Exposed hydrophobic side chains favor burial, while charged groups and backbone amides need polar partners if they give up water. This site presents all three, across helices, strands and loops. The target is a GRAM domain-containing protein from Bacteroidota, and the binder is a 68-residue minibinder.

Target sequence: MNKYLEQLLEIEIIAKSEPASMLHADNKRCNGRLILSGKRLLFICNGNENPEIDIDLDTINALAHESQFVDHNILTINYLQYETARFTVIDYDSWEIAIEHQRMTPHISAPSFLN

Starting binder: QLREVGEFEIDSQEEAREFTRALLRAIDSGELPDDTGFYVYQPSDSGTPYRLRFTARAAPVVERRKNQ

A model of the two together, with the target as the first chain:
Amino acid sequence: MNKYLEQLLEIEIIAKSEPASMLHADNKRCNGRLILSGKRLLFICNGNENPEIDIDLDTINALAHESQFVDHNILTINYLQYETARFTVIDYDSWEIAIEHQRMTPHISAPSFLN
Amino acid sequence: QLREVGEFEIDSQEEAREFTRALLRAIDSGELPDDTGFYVYQPSDSGTPYRLRFTARAAPVVERRKNQ
């Protein structure tokens, strides 16, 4: 198993995990796995040991469903002040529901202490 | 095709962590297909059992245009 995932799984509960593709500017893309916990959304390209992206759920400003050409299920995430990430997923609606659930009710990843 | 092929009830947060860890290991080892997906949630407010669903690859196309 990916060493980064091994360490994460010691402390975080995975709420959703599916194959996906990350879309970069310039039509580059990598196939990999999109993984949601109660704290973060991360994407790991196949064969890589480090995540391509690690998005803190608390920094997400908006989710958008996009369609472009042959890609009808693009999950677009605006996060931080000016960052955007795009993924081709199997079903946009299922990912939106899962992410929104974690952001609104973080029962799966609730910390053991108050901050 | 995205499908719910099974659903499991999980009694605690610790068991959810252990089960999802085991699923990811099984995918990595080839015991489960590498296109295996899963989703874990609590059906009601806090303190209720967790449920885990497998999501099959390749969703049916019936409701893919929901968000306009």
């Amino acid at each position: 198993m990916n060493k980064y995932l091994e360490q994460l799984l010691e402390i975080e509960i995975i709420a959703k995990s599916e194959p996906a593709s990350m879309l970069h500017a310039d039509n580059k893309r990598c196939n990999g796995r999109l993984i949601l916990s109660g704290k973060r959304l991360l994407f790991i390209c196949n064969g890589n040991e480090n995540p391509e992206i690690d998005i803190d759920l608390d920094t997400i400003n908006a989710l958008a469903h996009e369609s472009q050409f042959v890609d009808h299920n693009i999950l677009t995430i605006n996060y931080l002040q000016y960052e955007t990430a795009r993924f081709t997923v199997i079903d946009y609606d299922s990912w939106e529901i899962a992410i929104e659930h974690q952001r609104m009710t973080p029962h799966i990843s609730a910390p053991s202490f108050l901050n | 095709q995205l499908r719910e092929v099974g659903e499991f009830e999980i009694d605690s947060q610790e068991e959810a962590r252990e089960f999802t860890r085991a699923l990811l290991r099984a995918i990595d080892s080839g015991e489960l297909p590498d296109d295996t997906g899963f989703y874990v949630y609590q059906p009601s407010d806090s303190g209720t059992p967790y449920r885990l669903r497998f999501t099959a690859r390749a969703a049916p196309v019936v409701e893919r245009r929901k968000n306009q």

Every structure and binding outcome here comes from computation, not experiment. Each trial mutates the parent sequence, the best design so far, which is replaced only after a predicted gain. Mutated positions always belong to the binder.

## Trial 1

What follows from Q to L at position 13, in the first helix, and G to L at position 37, in the second strand?

Result: Predicted affinity is lower. In the parent, Q13 rests against target I13, and G37 grazes target S17 and E18. The variant cannot be placed reliably. Leucine may crowd the space beside glycine, though either mutation could be responsible.

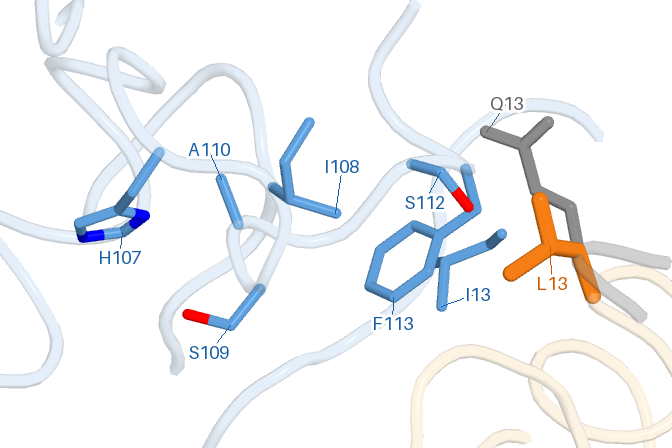
Q to L at position 13 near target I13 and I108, with the old side chain gray, the new one orange and target residues blue. Each close-up shows one of several predicted models, with close polar atoms joined by dashes; the text goes by what most predictions agree on, which may be fewer bonds.

## Trial 2

How does the binder fare with V to N at position 40 and Y to E at position 50?

Result: A predicted loss, with no dependable model of the complex. V40, in the second strand, shares a backbone hydrogen bond with target A15, while Y50, in the third, has no consistent contact. Asparagine and glutamate are polar and favor strands less, which might weaken the binder's sheet.

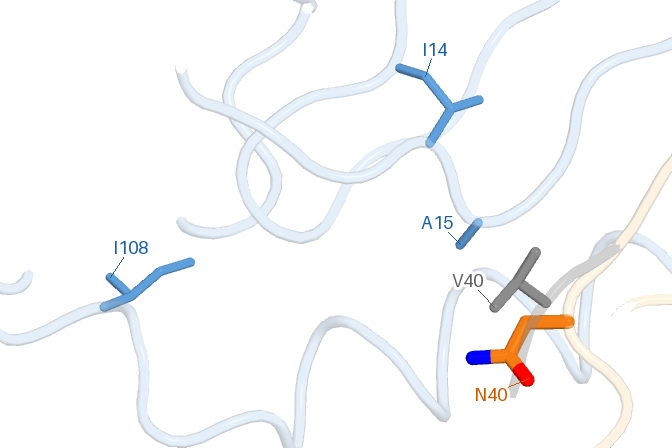
V to N at position 40, beside target I14, A15 and I108.

## Trial 3

What about R to I at helix position 21, with Y to F at position 50?

Result: Predicted affinity is essentially unchanged, so the parent stays. I21 keeps arginine's contact with target L9 but cannot form its salt bridge to target E10, and binder R25 loses its bridge to target E6. Meanwhile F50 reaches target I108, and binder R17 hydrogen-bonds to the target's L9 backbone. These changes may offset one another.

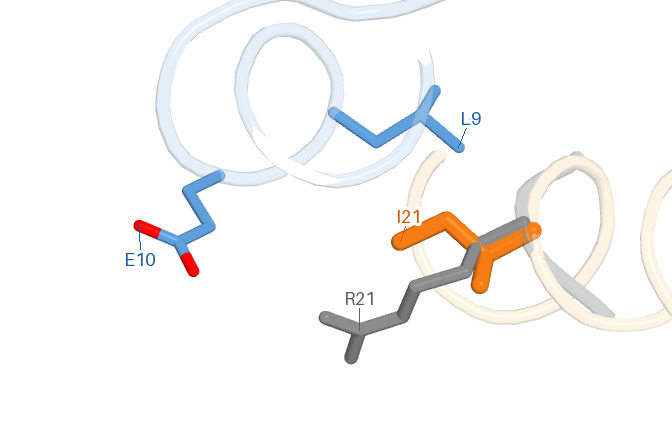
R to I at position 21, with target L9 and E10.

## Trial 4

What do L to F at loop position 2 and I to L at helix position 27 do?

Result: They bring a predicted loss. The parent's L2 lies against target I90 and its I27 against target R33, but the variant's placement is uncertain. Both mutations preserve hydrophobicity, so shape may matter at one or both positions.

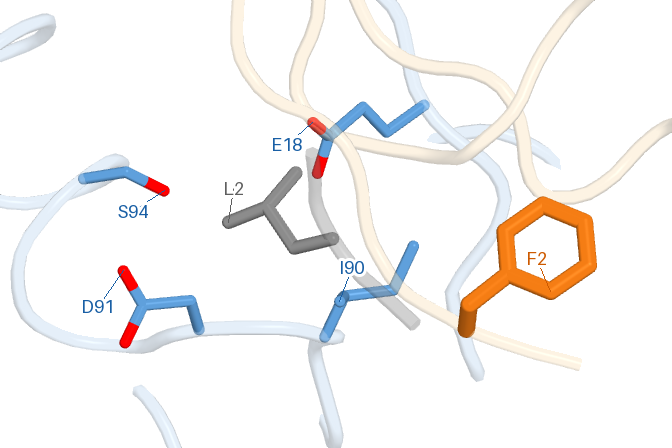
L to F at position 2, overlaid on the parent's pose near target E18 and I90.

## Trial 5

What happens with G to N at position 37 and Y to S at position 50?

Result: Predicted affinity falls, and no reliable binding arrangement emerges. Asparagine adds bulk beside target S17 and E18, while serine removes an aromatic ring from the third strand. Crowding or a less stable sheet could explain the loss.

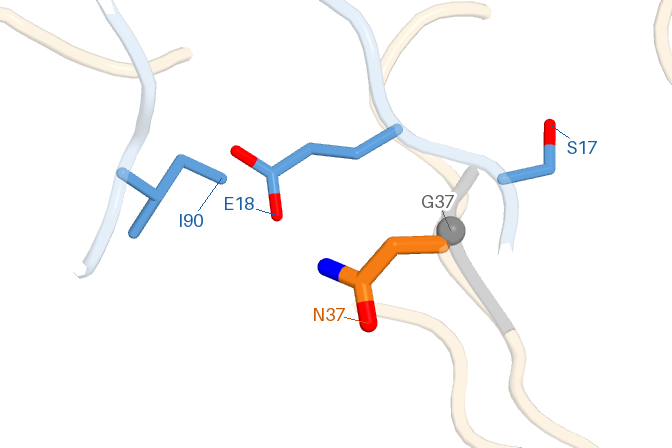
G to N at position 37, near target S17, E18 and I90.

## Trial 6

How does the first helix respond to Q to P at position 13 and T to R at position 20?

Result: The predicted loss is large, and the complex cannot be modelled with confidence. Q13 meets target I13 in the parent, and T20 just reaches target I14. Proline restricts the backbone and lacks an amide hydrogen, while arginine brings a long, charged chain toward a hydrophobic surface. Either could disturb the fit.

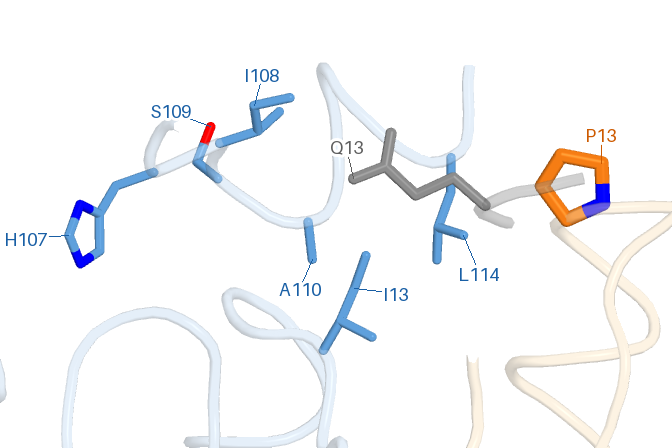
Q to P at position 13, near target I13 and I108.

## Trial 7

What comes of V to L at position 40 and T to P at loop position 48?

Result: Predicted affinity is higher, and both mutations enter the parent sequence. L40 retains the backbone hydrogen bond to target A15 and now also nestles against that residue as the binder repositions. Leucine's longer reach plausibly helps. Position 48 makes no lasting target contact before or after, though proline could stiffen its loop.

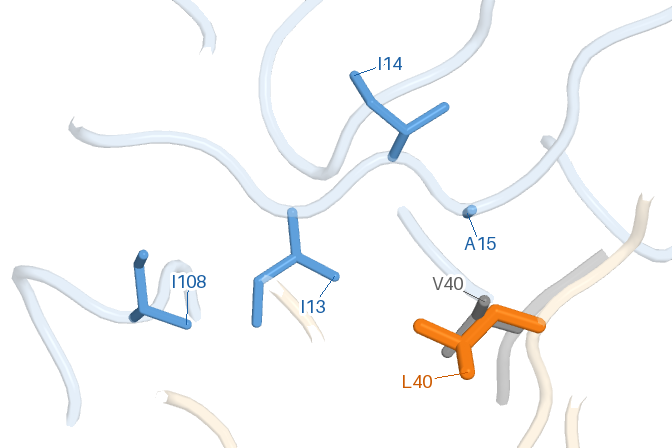
V to L at position 40, with target I13, I14, A15 and I108.

## Trial 8

What is the effect of A to W at helix position 16 and K to N at loop position 66?

Result: A predicted loss. A16 only brushes target I13, whereas W16 contacts target I13 and I14 and hydrogen-bonds to the I14 backbone. Position 66 stays free of steady contacts. The binder moves, bringing its L24 against target L5 but separating its R17 from target I11 and its Y39 from target A98. The large ring may win local contacts at the expense of the overall fit.

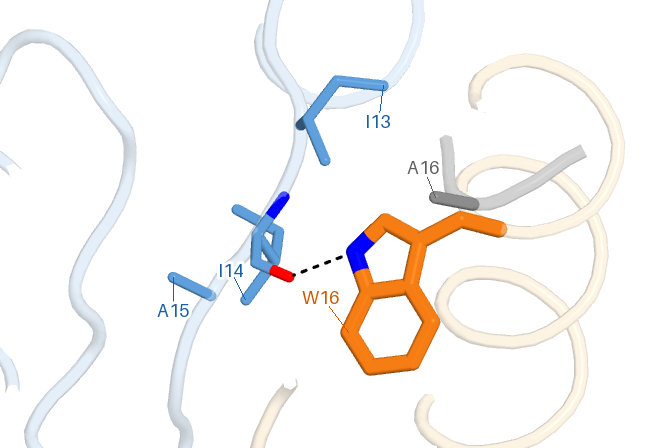
A to W at position 16, beside target I13, I14 and A15.

## Trial 9

What if Q to L at position 13 is paired with L to V at position 40?

Result: Predicted affinity drops. L13 adds target I108 to the existing contact with target I13. V40 keeps the backbone bond to target A15 but trades its side-chain contact there for target I108. The binder resettles, and its Y39 leaves target A98. The loss fits a preference for leucine at 40, although the two mutations are not separated.

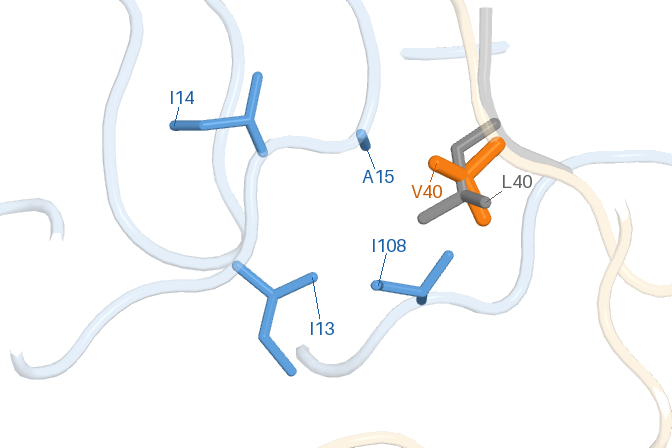
L to V at position 40, with target I14, A15 and I108.

## Trial 10

How do A to W at position 16 and G to L at position 37 behave together?

Result: Predicted affinity is far lower, with no trustworthy placement. The parent's small residues lie close to the target, A16 by I13 and G37 by S17, E18 and R33. Enlarging both may prevent the helix and strand from seating together.

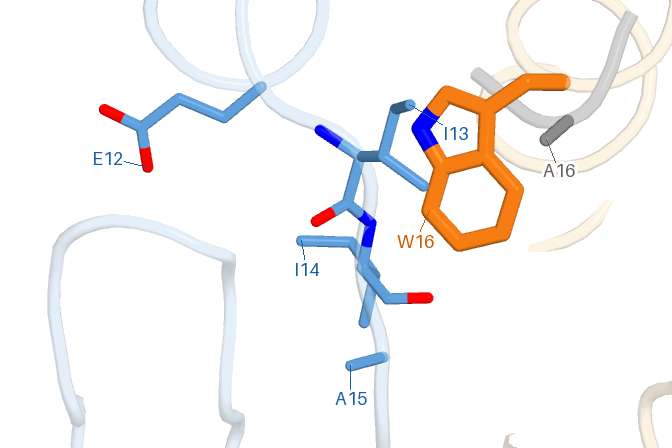
A to W at position 16, superimposed on the parent's pose near target I13 and I14.

## Trial 11

Where do T to A at position 20 and P to L at position 49, in the third strand, lead?

Result: To a predicted gain, and both are carried forward. A20 touches target I14, as T20 does, and neither residue at 49 has a stable target contact. The binder shifts so that its R21 hydrogen-bonds to the target's L9 backbone, while its L24 leaves target L9 and its I27 leaves target R33. Contacts alone do not explain the gain, but alanine suits helices and replacing proline may regularize the strand.

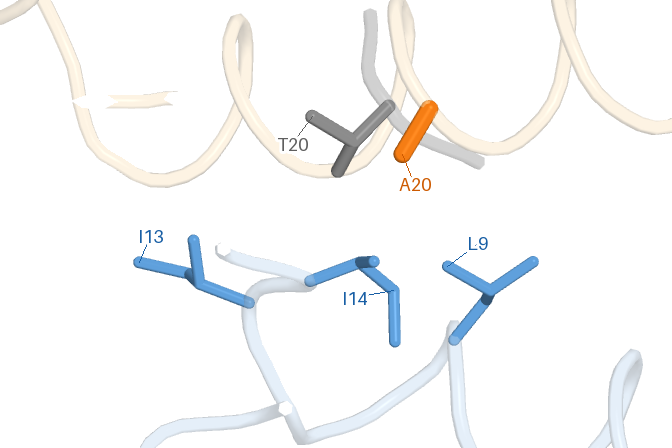
T to A at position 20, near target L9, I13 and I14.

## Trial 12

What results from R to Y at helix position 17 and L to D at position 40?

Result: A large predicted loss, leaving the binding mode unresolved. In the parent, R17 stretches along target I11, E12 and I13, and L40 covers target A15. Rigid tyrosine may not follow arginine's path, and aspartate puts a charge where a nonpolar contact could make it costly.

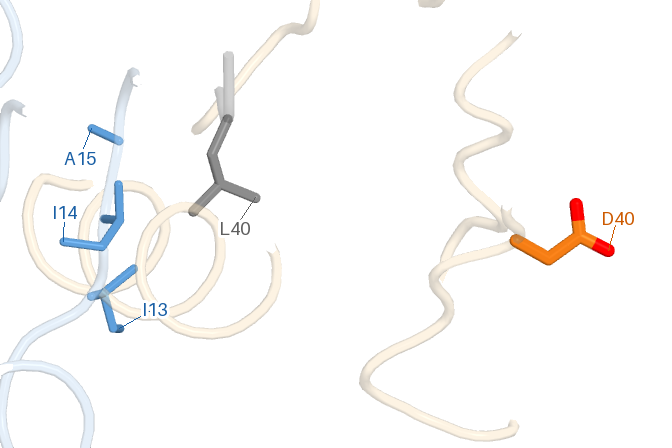
L to D at position 40, overlaid on the parent's pose beside target I13, I14 and A15.

## Trial 13

What happens with A to Y at position 16 and Y to P at position 39, in the second strand?

Result: Predicted affinity falls sharply, and no convincing complex forms in the model. The parent's A16 contacts target I13, and its Y39 lies against target K16 and A98. Tyrosine may crowd position 16. Proline removes the ring at 39 and could distort the strand between binder F38 and L40, which both hydrogen-bond to the target's backbone.

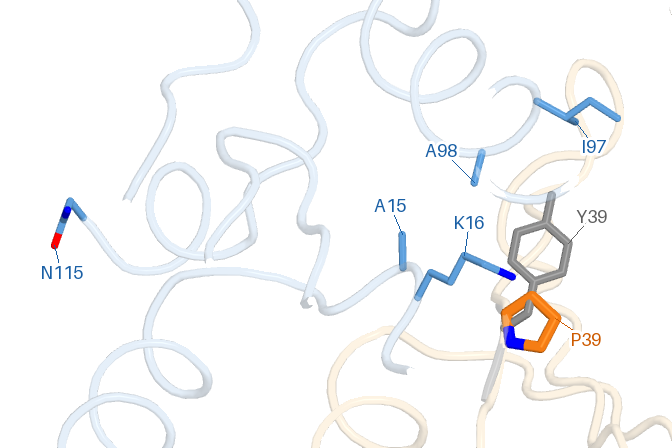
Y to P at position 39, near target A15, K16 and A98.

## Trial 14

How does the design fare with L to F at helix position 24 and G to S at position 37?

Result: Predicted affinity rises, and this variant becomes the parent. L24 touches only target M1, whereas F24 reaches target M1, L5, L9, S17, R33 and I35, apparently filling a largely hydrophobic hollow. S37 turns glycine's glancing approach into a firmer contact with target E18, though binder Y39 loses target A98. Both mutations may contribute.

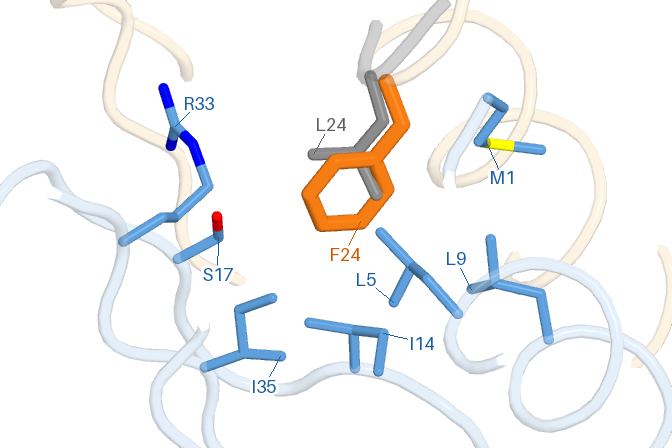
L to F at position 24, among target M1, L5, L9, S17, R33 and I35.

## Trial 15

What do two loop mutations, D to E at position 11 and D to A at position 34, change?

Result: Predicted affinity holds about level, and the parent is retained. Neither residue at 11 engages the target consistently. Position 34 hydrogen-bonds to target R33 through its backbone, which alanine supplies as well as aspartate.

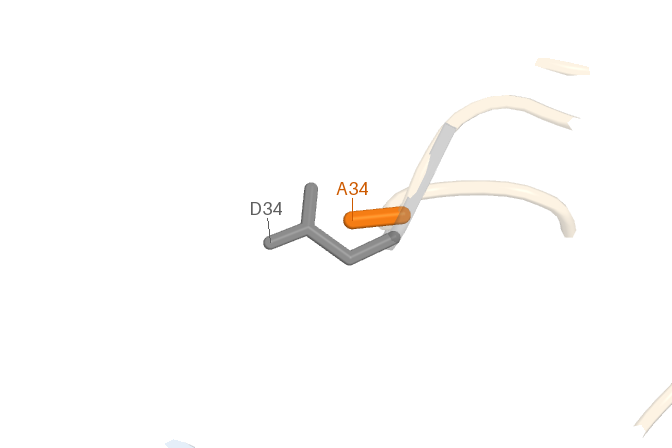
D to A at position 34, with no target residue near enough to draw.

## Trial 16

What about F to I at position 24, with D to E at position 34?

Result: The pair gives a predicted loss. I24 keeps target L5 and L9 and adds I14, but gives up M1, S17, R33 and I35. Binder I27 and Y39 regain target R33 and A98, while binder A16 loses target I13 and binder R17 loses target I11 and E12. Since E34 preserves the backbone bond to target R33, the missing ring is the likelier cause.

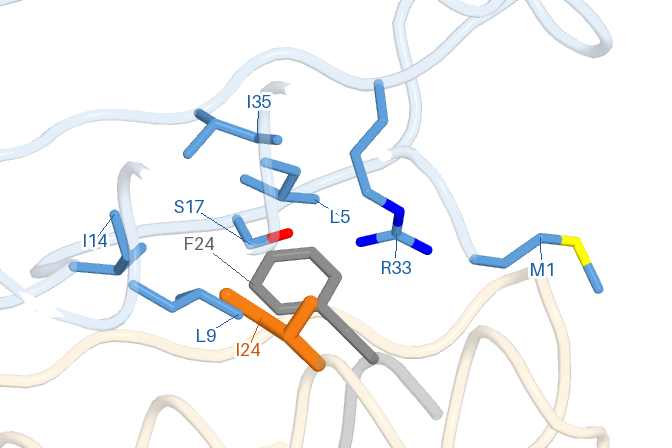
F to I at position 24, among target M1, L5, L9, I14, R33 and I35.

## Trial 17

What follows from T to E at loop position 36 and S to L at position 37?

Result: Predicted affinity is much lower, and the binder's position is uncertain. The parent's T36 backbone bonds to target R33, and its S37 sits against target E18. Glutamate could be repelled by E18, and leucine may be too bulky. Every variant with L37 shows a predicted loss, though each carries a second mutation.

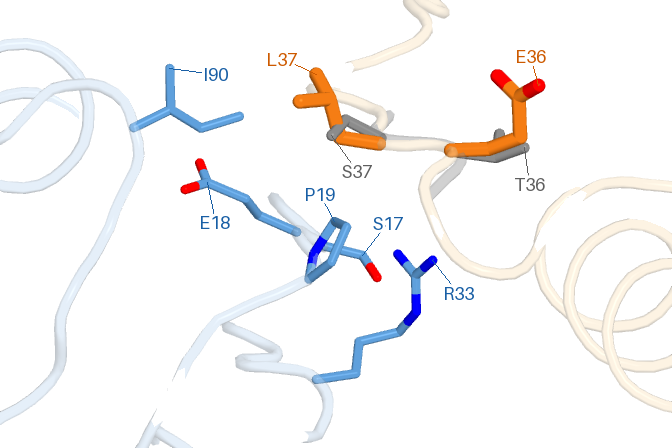
S to L at position 37 and T to E at position 36, near target S17, E18 and R33.

## What the target favors

The best design comes from trial 14. It carries A20, F24, S37, L40, P48 and L49, with a confidently modelled interface and far higher predicted affinity than the start.

Final binder: QLREVGEFEIDSQEEAREFARALFRAIDSGELPDDTSFYLYQPSDSGPLYRLRFTARAAPVVERRKNQ

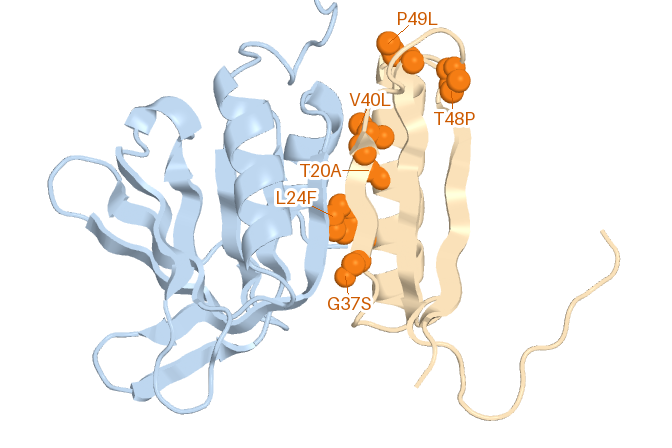
The final complex, with the target pale blue, the binder pale orange and side chains that differ from the start as orange spheres.

The predictions favor a helix covering the target's hydrophobic patch beside a strand that pairs with its backbone. On the helix, they favor an aromatic ring at 24, reaching target M1, L5, L9 and I35, and small residues at 16 and 20, against target I13 and I14. Binder R17 spans target I11 to I13, and binder D28 bonds to the target's M1 backbone. Binder R21 pairs with target E10, although a variant without that bridge is predicted to bind comparably.

On the strand, binder F38 and L40 hydrogen-bond to the backbones of target S17 and A15, with binder Y39 against target K16. The models prefer a small residue at 37 and leucine at 40. Binder positions 34 and 36 hold target R33 through their backbones, and 34 tolerates alanine.

The predictions argue against bulk at 16 or 37, polar or charged residues at 40, and proline at 13 or 39. Because every trial pairs two mutations, these preferences remain inferences.